The starting design is a 90-residue helical minibinder against the archaeal MJ1316 RNA cyclic group end recognition domain-containing protein. Every structure and outcome here is computed, and none rests on a binding measurement.

Target: MARSAREVLNALRWRNGFGLARAEIWVSDRTRPGAMRVVPGAEVTELGRRYFSTAHARIPYYKILRILYAAEVLFERKTPGR

Starting design: SKAELERRADRLEDQLYPVQSQFLLVFDRNPGGSPAARAELARLYREMVSYYRQLHAIHVALEIMSGGSPAAAARTEEAAEFEEEEEEEQ

The predicted pose of the binder on its target:
């Protein structure tokens, strides 16, 4: 089930029984040791076409490395079977 | 054209994915951050940034073609990250 990061975030936002605010979004971040930071889903204000927004930033979906929800990995950059 | 830019972005993302995947593998296996692991993460990160720069440029062009402001598009987190690099002189 190779869903895009945007599809996963939208599912968490709009599907019953889920809540984007409980998600943890791992993104590339040059300013952090290890070059990664975690954006809490509660900080997301907009899910755009090519980026999502918080109060402080617009972040393109291609920088999302992993999405966790209730300790479950819902999205992760993996080499696809194609 | 718009379609050509979209196809180029898709190809770049396909090339980026395995680098990000390897980055995550190294990151997950090295929570303490050994010097060898940090060197490998830095190498992988430099490759990822190369893709981020190209993708950013394409996304700016696509946003302009869709009626967006060139200035607003250029002020994504990616652009801000490049500018902040110069503020870190210490």
């Amino acid at each position: 089930m190779a869903r895009s990061a945007r599809e996963v975030l939208n599912a968490l936002r709009w599907r019953n029984g889920f809540g984007l605010a409980r998600a943890e979004i791992w993104v590339s971040d040059r300013t952090r040791p290890g070059a990664m930071r975690v954006v809490p889903g509660a900080e997301v204000t907009e899910l755009g076409r090519r980026y999502f927004s918080t109060a402080h930033a617009r972040i393109p979906y291609y920088k999302i490395l992993r999405i966790l929800y209730a300790a479950e990995v819902l999205f992760e950059r993996k080499t696809p079977g194609r | 054209s718009k379609a050509e830019l979209e196809r180029r972005a898709d190809r770049l993302e396909d090339q980026l994915y395995p680098v990000q995947s390897q980055f995550l593998l190294v990151f997950d296996r090295n929570p303490g951050g050994s010097p060898a692991a940090r060197a490998e993460l830095a190498r992988l990160y430099r490759e990822m940034v190369s893709y981020y720069r190209q993708l950013h440029a394409i996304h700016v062009a696509l946003e302009i073609m869709s009626g967006g402001s060139p200035a607003a598009a250029a002020r994504t987190e990616e652009a801000a990250e490049f500018e902040e690099e110069e503020e870190e002189e210490q």

The binder's first two helices gather around target Tyr62. Phe23, Leu24 and Phe27 of helix 1 cover a hydrophobic patch formed by the target's Trp26, Ala35, Met36 and Leu65, while several acidic binder residues pair with target arginines and lysine.

## Trial 1

Problem: What follows from Leu55 to Phe in helix 2 and Phe82 to Val in the tail?

Solution: The variant underperforms the starting design in silico. Phe55 touches target Tyr62 as leucine did, and position 82 stays unengaged. Binder Glu6 loses a salt bridge while Glu13 gains one, so the contacts offer no clear explanation.

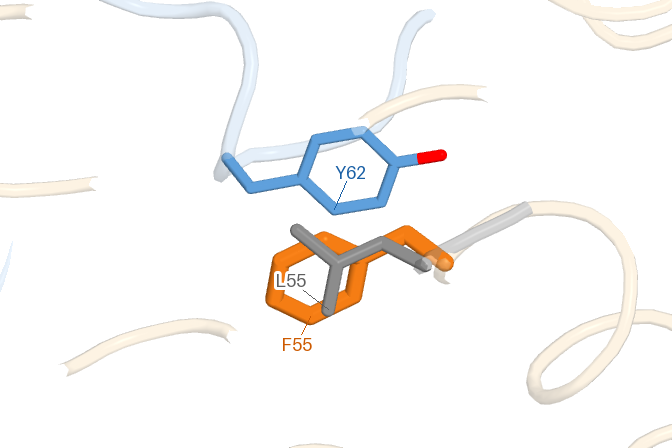
Leu55 to Phe beside target Tyr62, with the old side chain gray, the new one orange and target residues blue. Here and below, any dashes link polar atoms that lie close in one sampled model; the text goes by what most predictions agree on, which may be fewer bonds.

## Trial 2

Problem: How do Phe23 to His in helix 1 and Tyr45 to Met in helix 2 fare?

Solution: They are predicted to be neutral. His23 keeps target Ala35 and trades Leu65 for Met36. Met45 still lies against target Arg30 and Ala35 but lacks tyrosine's hydrogen bond to the Arg30 backbone, which seems dispensable.

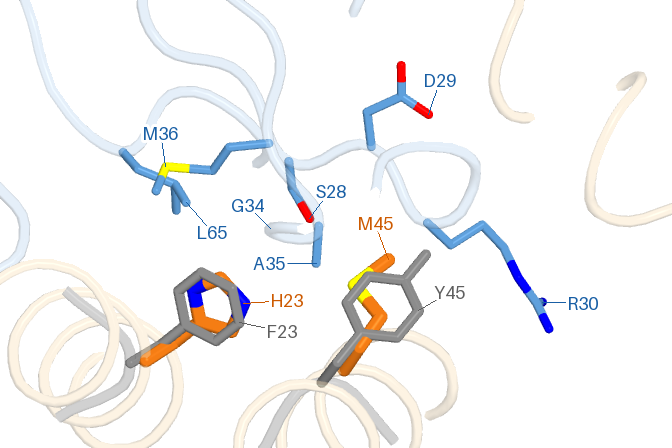
Tyr45 to Met and Phe23 to His near target Arg30, Ala35, Met36 and Leu65.

## Trial 3

Problem: What about Leu55 to Gln, Glu63 to Tyr and Phe82 to Tyr?

Solution: The modelled interaction gets much weaker, and the binder cannot be placed reliably. Leu55 offered target Tyr62 a nonpolar surface and Glu63 paired with target Arg58; losing either could matter.

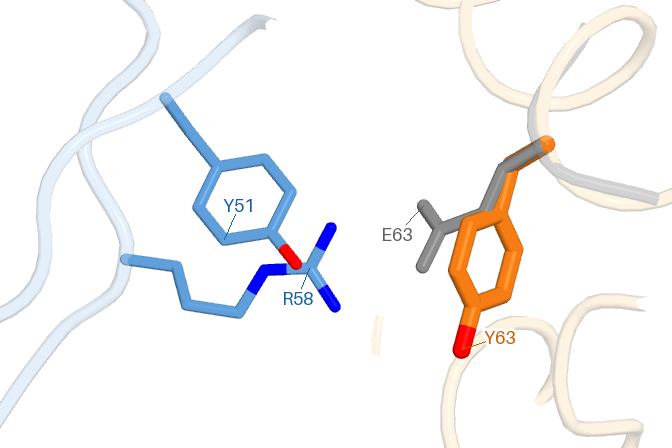
Glu63 to Tyr near target Tyr51 and Arg58, overlaid on the earlier pose.

## Trial 4

Problem: What do Leu55 to Thr and His59 to Glu, both in helix 2, bring?

Solution: The pair is predicted to be deleterious. Glu59 forms a salt bridge with target Arg50 but gives up histidine's contact with Tyr62, which Thr55 still touches. Binder Glu6 loses Arg50, and His56 its backbone hydrogen bond to target Tyr62. The new charge pair may simply replace an old one.

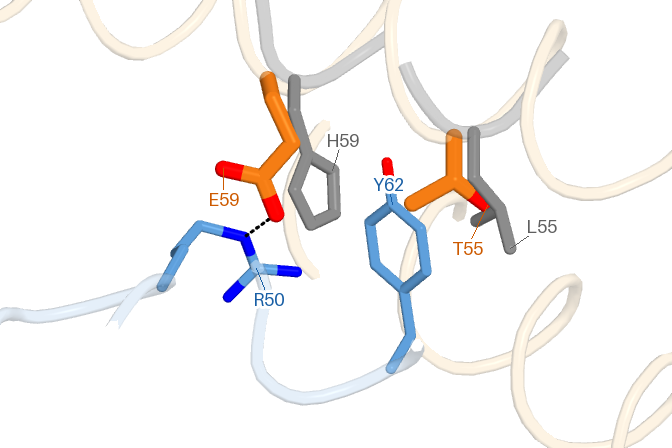
His59 to Glu and Leu55 to Thr beside target Arg50 and Tyr62.

## Trial 5

Problem: What happens with His59 to Phe, Thr76 to Ala in helix 3 and Glu81 to Asp in the tail?

Solution: This variant outperforms the start in silico and becomes the current lead. Phe59 keeps target Arg50 and Tyr62 and adds Tyr51 and Pro60, neighbors that suit a nonpolar ring. Position 76 still only grazes target Arg58, and the salt bridge from position 81 moves from target Lys63 to Arg30. Phe59 is a plausible cause, though it is not tested alone.

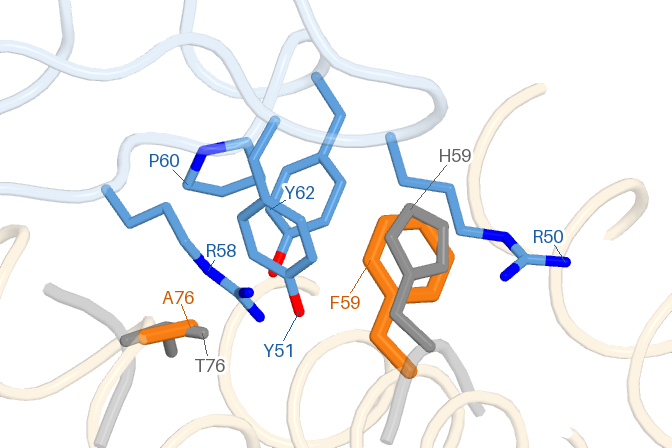
His59 to Phe and Thr76 to Ala among target Arg50, Tyr51, Arg58, Pro60 and Tyr62.

## Trial 6

Problem: How does the current lead take Phe27 to His, Ala57 to Pro and Ala76 to Thr?

Solution: The modelled interaction hardly changes. His27 keeps target Trp26 but loses Met36, Thr76 meets target Tyr51, and position 57 stays off the interface. Small gains and losses may cancel.

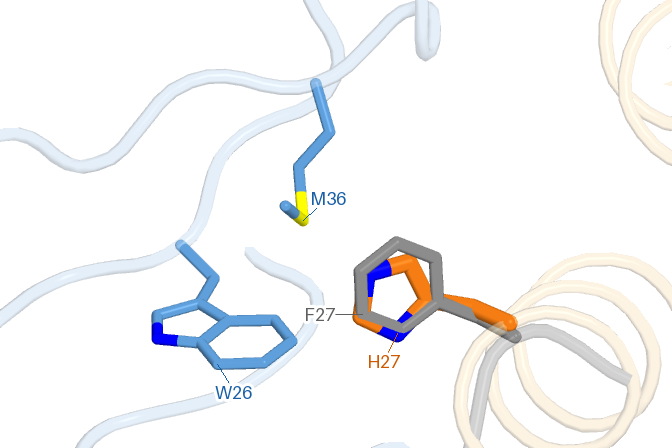
Phe27 to His beside target Trp26 and Met36.

## Trial 7

Problem: What comes of Asp14 to Trp in helix 1 and Ala72 to Val in helix 3?

Solution: The predicted effect is neutral. Trp14, like the aspartate, finds no lasting partner. Val72 newly contacts target Arg58, including a backbone hydrogen bond, while binder Asp81 loses its salt bridge.

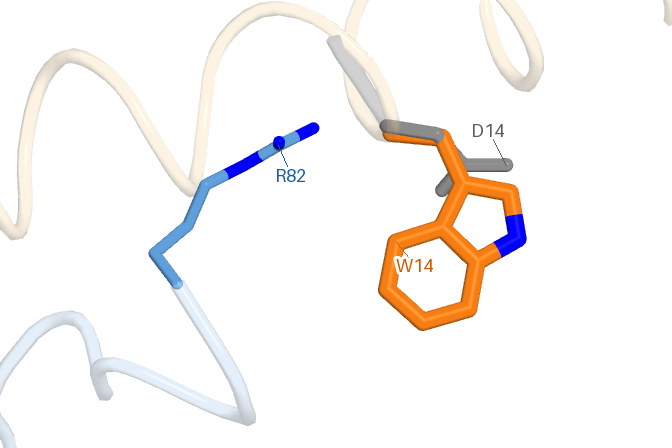
Asp14 to Trp, shown with target Arg82.

## Trial 8

Problem: How does helix 1 respond to Glu13 to Ser, Leu24 to Tyr and Asp28 to His?

Solution: The variant underperforms badly in silico, with no dependable binding geometry. Glu13 only brushed target Tyr62, but Leu24 sat against target Trp26, Leu65 and Glu76, and Asp28 paired with target Arg66. Crowding by tyrosine or loss of that charge pair could be responsible.

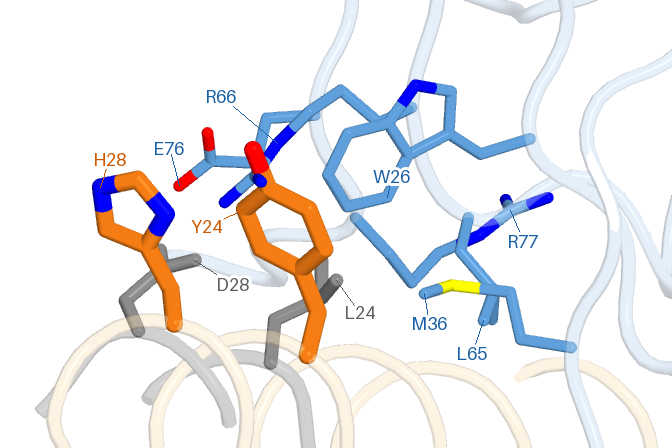
Leu24 to Tyr and Asp28 to His near target Trp26, Leu65 and Arg66, overlaid on the earlier pose.

## Trial 9

Problem: What do Asp81 to Glu and Phe82 to Ala do in the tail?

Solution: They leave the modelled interaction about the same. Glu81 drops aspartate's contacts with target Arg30, and position 82 remains unengaged, suggesting that this stretch contributes little.

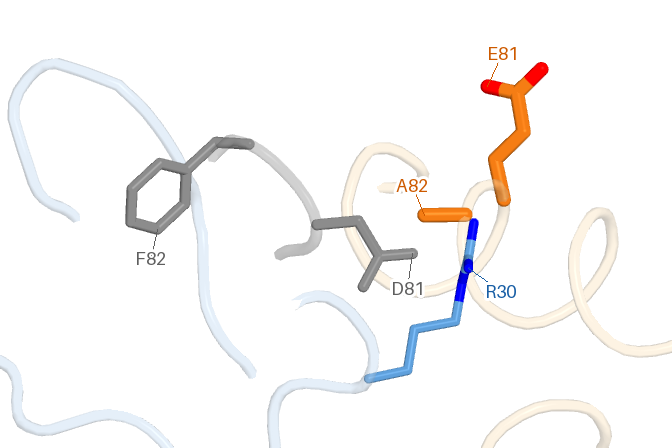
Asp81 to Glu and Phe82 to Ala near target Arg30, with the old binder overlaid on the new pose.

## Trial 10

Problem: Where do Leu16 to Asn, Asp28 to Glu and Glu63 to Gln take the design?

Solution: They are predicted to be strongly deleterious. Glu28 preserves the salt bridge to target Arg66, but polar Asn16 loses leucine's contact with target Tyr62, and uncharged Gln63 lets go of target Arg58. Either loss may outweigh the contacts that binder Tyr17 and Phe23 gain.

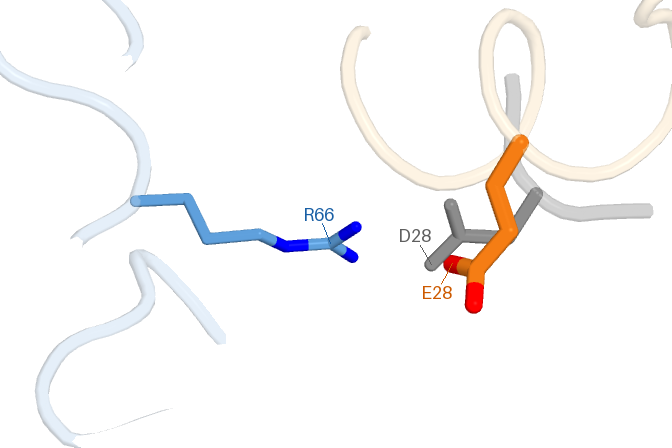
Asp28 to Glu beside target Arg66.

## Trial 11

Problem: What results from Leu24 to Tyr with Tyr52 to Met in helix 2?

Solution: The modelled interaction weakens greatly, leaving no trustworthy arrangement. Methionine cannot reproduce Tyr52's hydrogen bond to target Ser28, or lay a ring against target Tyr62 and Lys63. Tyr24 recurs from trial 8, hinting at a poor fit in leucine's hydrophobic site, though again it has company.

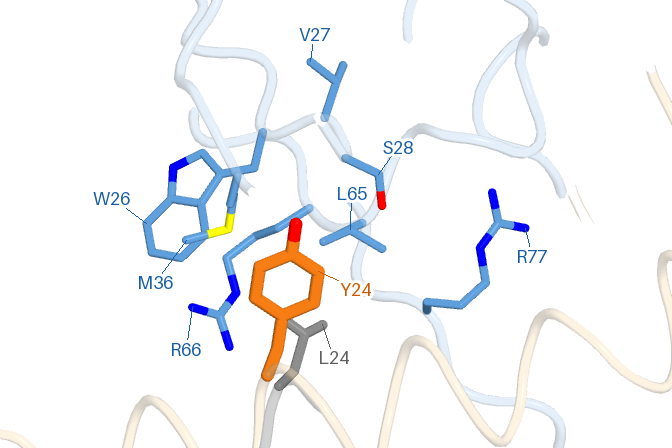
Leu24 to Tyr near target Trp26, Met36 and Leu65, overlaid on the earlier pose.

## Trial 12

Problem: What is the effect of Phe23 to Trp and Leu25 to Glu in helix 1?

Solution: The pair is predicted to be beneficial and gives the new current lead. Trp23 trades target Ala35 for Met36 and keeps Leu65, so its larger ring may cover the hydrophobic patch better. Position 25 has no stable partner before or after, although an acid may suit this basic target.

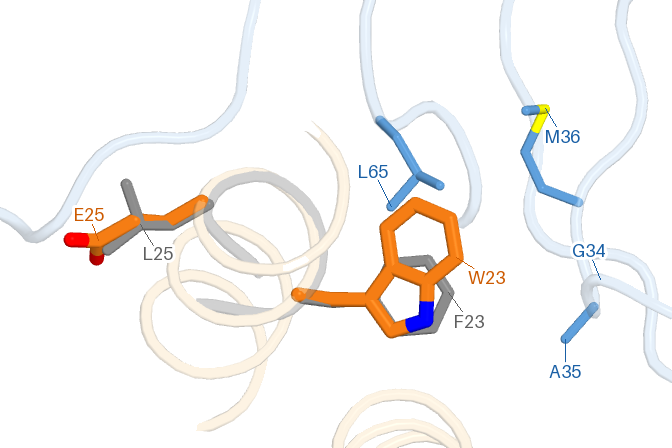
Phe23 to Trp and Leu25 to Glu, with target Ala35, Met36 and Leu65.

## Trial 13

Problem: And Ser21 to Gly in helix 1 with Ala80 to Pro in the tail?

Solution: The modelled interaction gets stronger, and this becomes the current lead. Ser21 hydrogen-bonded to the backbone of target Arg77, whereas Gly21 only skims Arg77, Lys78 and Thr79. Position 80 remains out of contact. Binder Leu24 now reaches target Arg77, perhaps through closer seating, but the contacts do not clearly explain the gain.

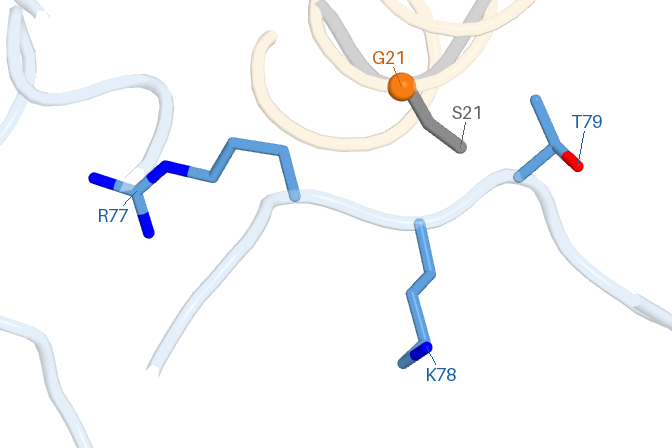
Ser21 to Gly beside target Arg77, Lys78 and Thr79.

## Trial 14

Problem: How do Arg11 to Glu, Ser66 to Glu and Ala76 to Thr, one per helix, perform?

Solution: They match the current lead in silico. Position 11 stays unengaged, Glu66 gains salt bridges to target Arg49 and Arg50, and Thr76 adds target Tyr51 and a hydrogen bond to Arg58. Binder Glu77 loses target Pro60 and Tyr62, possibly offsetting these gains.

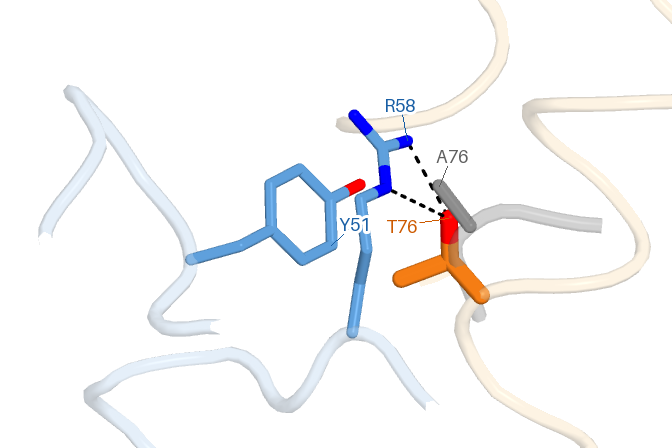
Ala76 to Thr beside target Tyr51 and Arg58.

## Trial 15

Problem: What if two acids are shortened, Glu63 to Asp and Glu77 to Asp?

Solution: The change is predicted to be neutral. Asp63 retains target Arg58, while Asp77 exchanges target Pro60 and Tyr62 for Tyr51 and Arg58. Charge appears to matter more than reach.

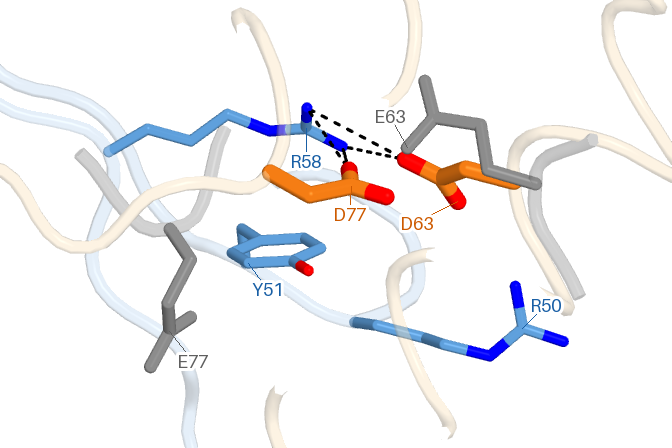
Glu77 to Asp and Glu63 to Asp near target Arg50, Tyr51 and Arg58, with the old binder overlaid on the new pose.

## Trial 16

Problem: How does Glu77 to Asp fare alongside Tyr45 to Thr?

Solution: The modelled interaction holds level. Thr45 keeps target Ala35 but loses Arg30, which binder Val49 picks up. Asp77 keeps target Pro60 and swaps its Tyr62 hydrogen bond for a salt bridge to Lys63. Both positions seem adaptable.

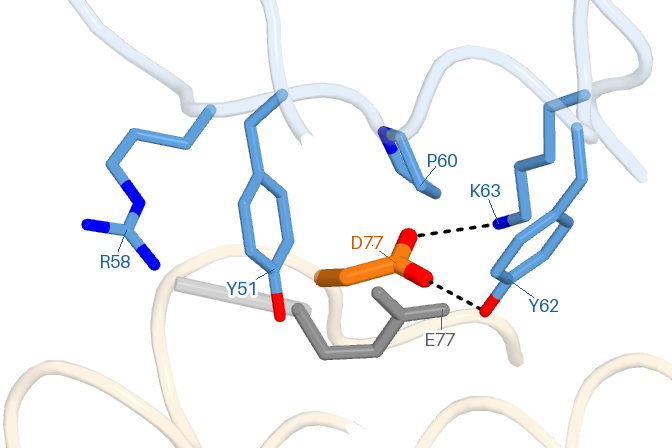
Glu77 to Asp near target Pro60, Tyr62 and Lys63.

## Trial 17

Problem: What follows from Leu16 to Met and Asp81 to Ser?

Solution: In silico, performance is essentially unchanged. Met16, also hydrophobic, preserves the contact with target Tyr62. Ser81 replaces a salt bridge to target Lys63 with a hydrogen bond to Arg30.

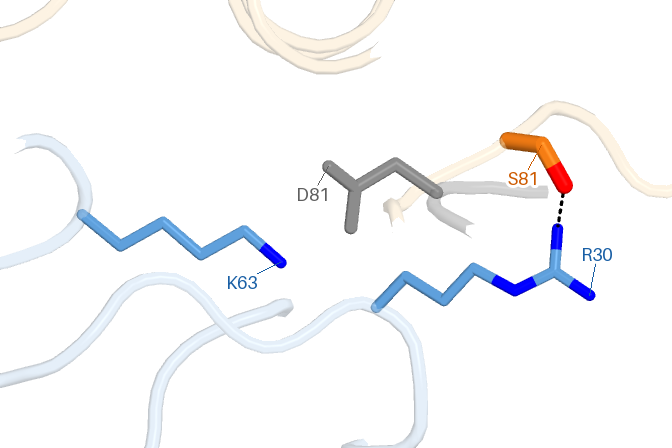
Asp81 to Ser near target Arg30 and Lys63.

## Trial 18

Problem: What do Glu63 to Asp and, in the tail, Glu84 to Leu produce?

Solution: A neutral result is predicted. Asp63 again pairs with target Arg58, and Leu84 gives up only glancing contact with target Arg30 and Thr31.

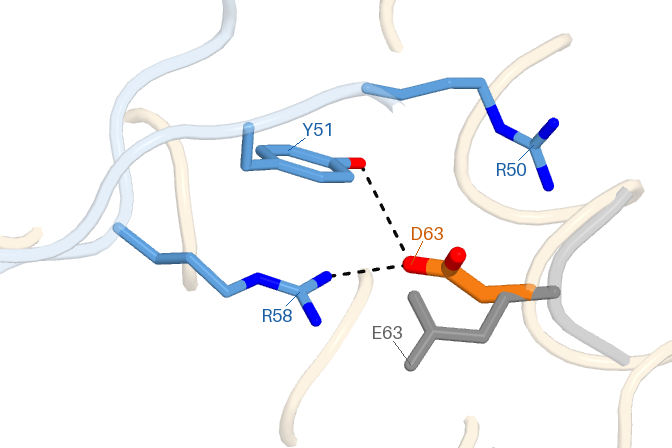
Glu63 to Asp near target Arg50, Tyr51 and Arg58.

## What the target wants

The best design comes from trial 13 and carries the mutations of trials 5, 12 and 13. It far outperforms the start in silico, with a confidently modelled interface.

Final design: SKAELERRADRLEDQLYPVQGQWLEVFDRNPGGSPAARAELARLYREMVSYYRQLHAIFVALEIMSGGSPAAAARAEEAPDFEEEEEEEQ

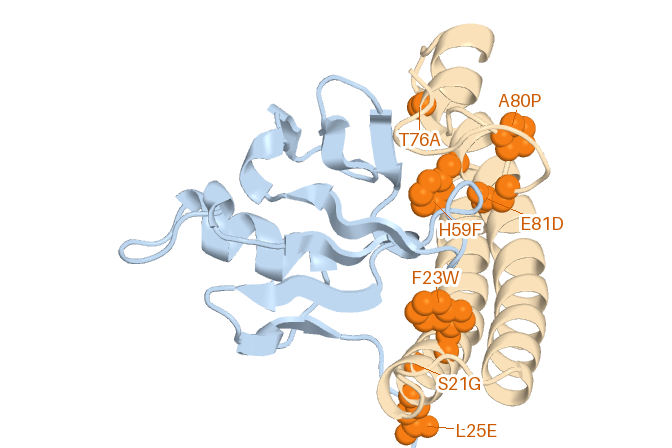
The final complex, with the target pale blue, the binder pale orange and side chains that differ from the start as orange spheres.

The predictions favor hydrophobic cover of two sites. Binder Leu16, Tyr52, Leu55 and Phe59 surround target Tyr62, while binder Trp23, Leu24 and Phe27 cover target Trp26, Met36 and Leu65. Binder Gln20 links the sites, hydrogen-bonding to the target's Tyr62 backbone and Arg77, and glycine serves at neighboring position 21.

They also favor acids facing target arginines: binder Glu6 with Arg49 and Arg50, Asp28 with Arg66, and Glu or Asp at 63 with Arg58. In the final model, binder Glu25 reaches target Arg82 too. Binder positions 45, 76, 77 and 81 tolerate variation.

The predictions disfavor designs that put tyrosine at binder position 24, replace Leu55 or Tyr52, make 16 polar, put an acid at 59 or remove the charge at 63. Each warning comes from combined mutations, so individual blame remains an inference.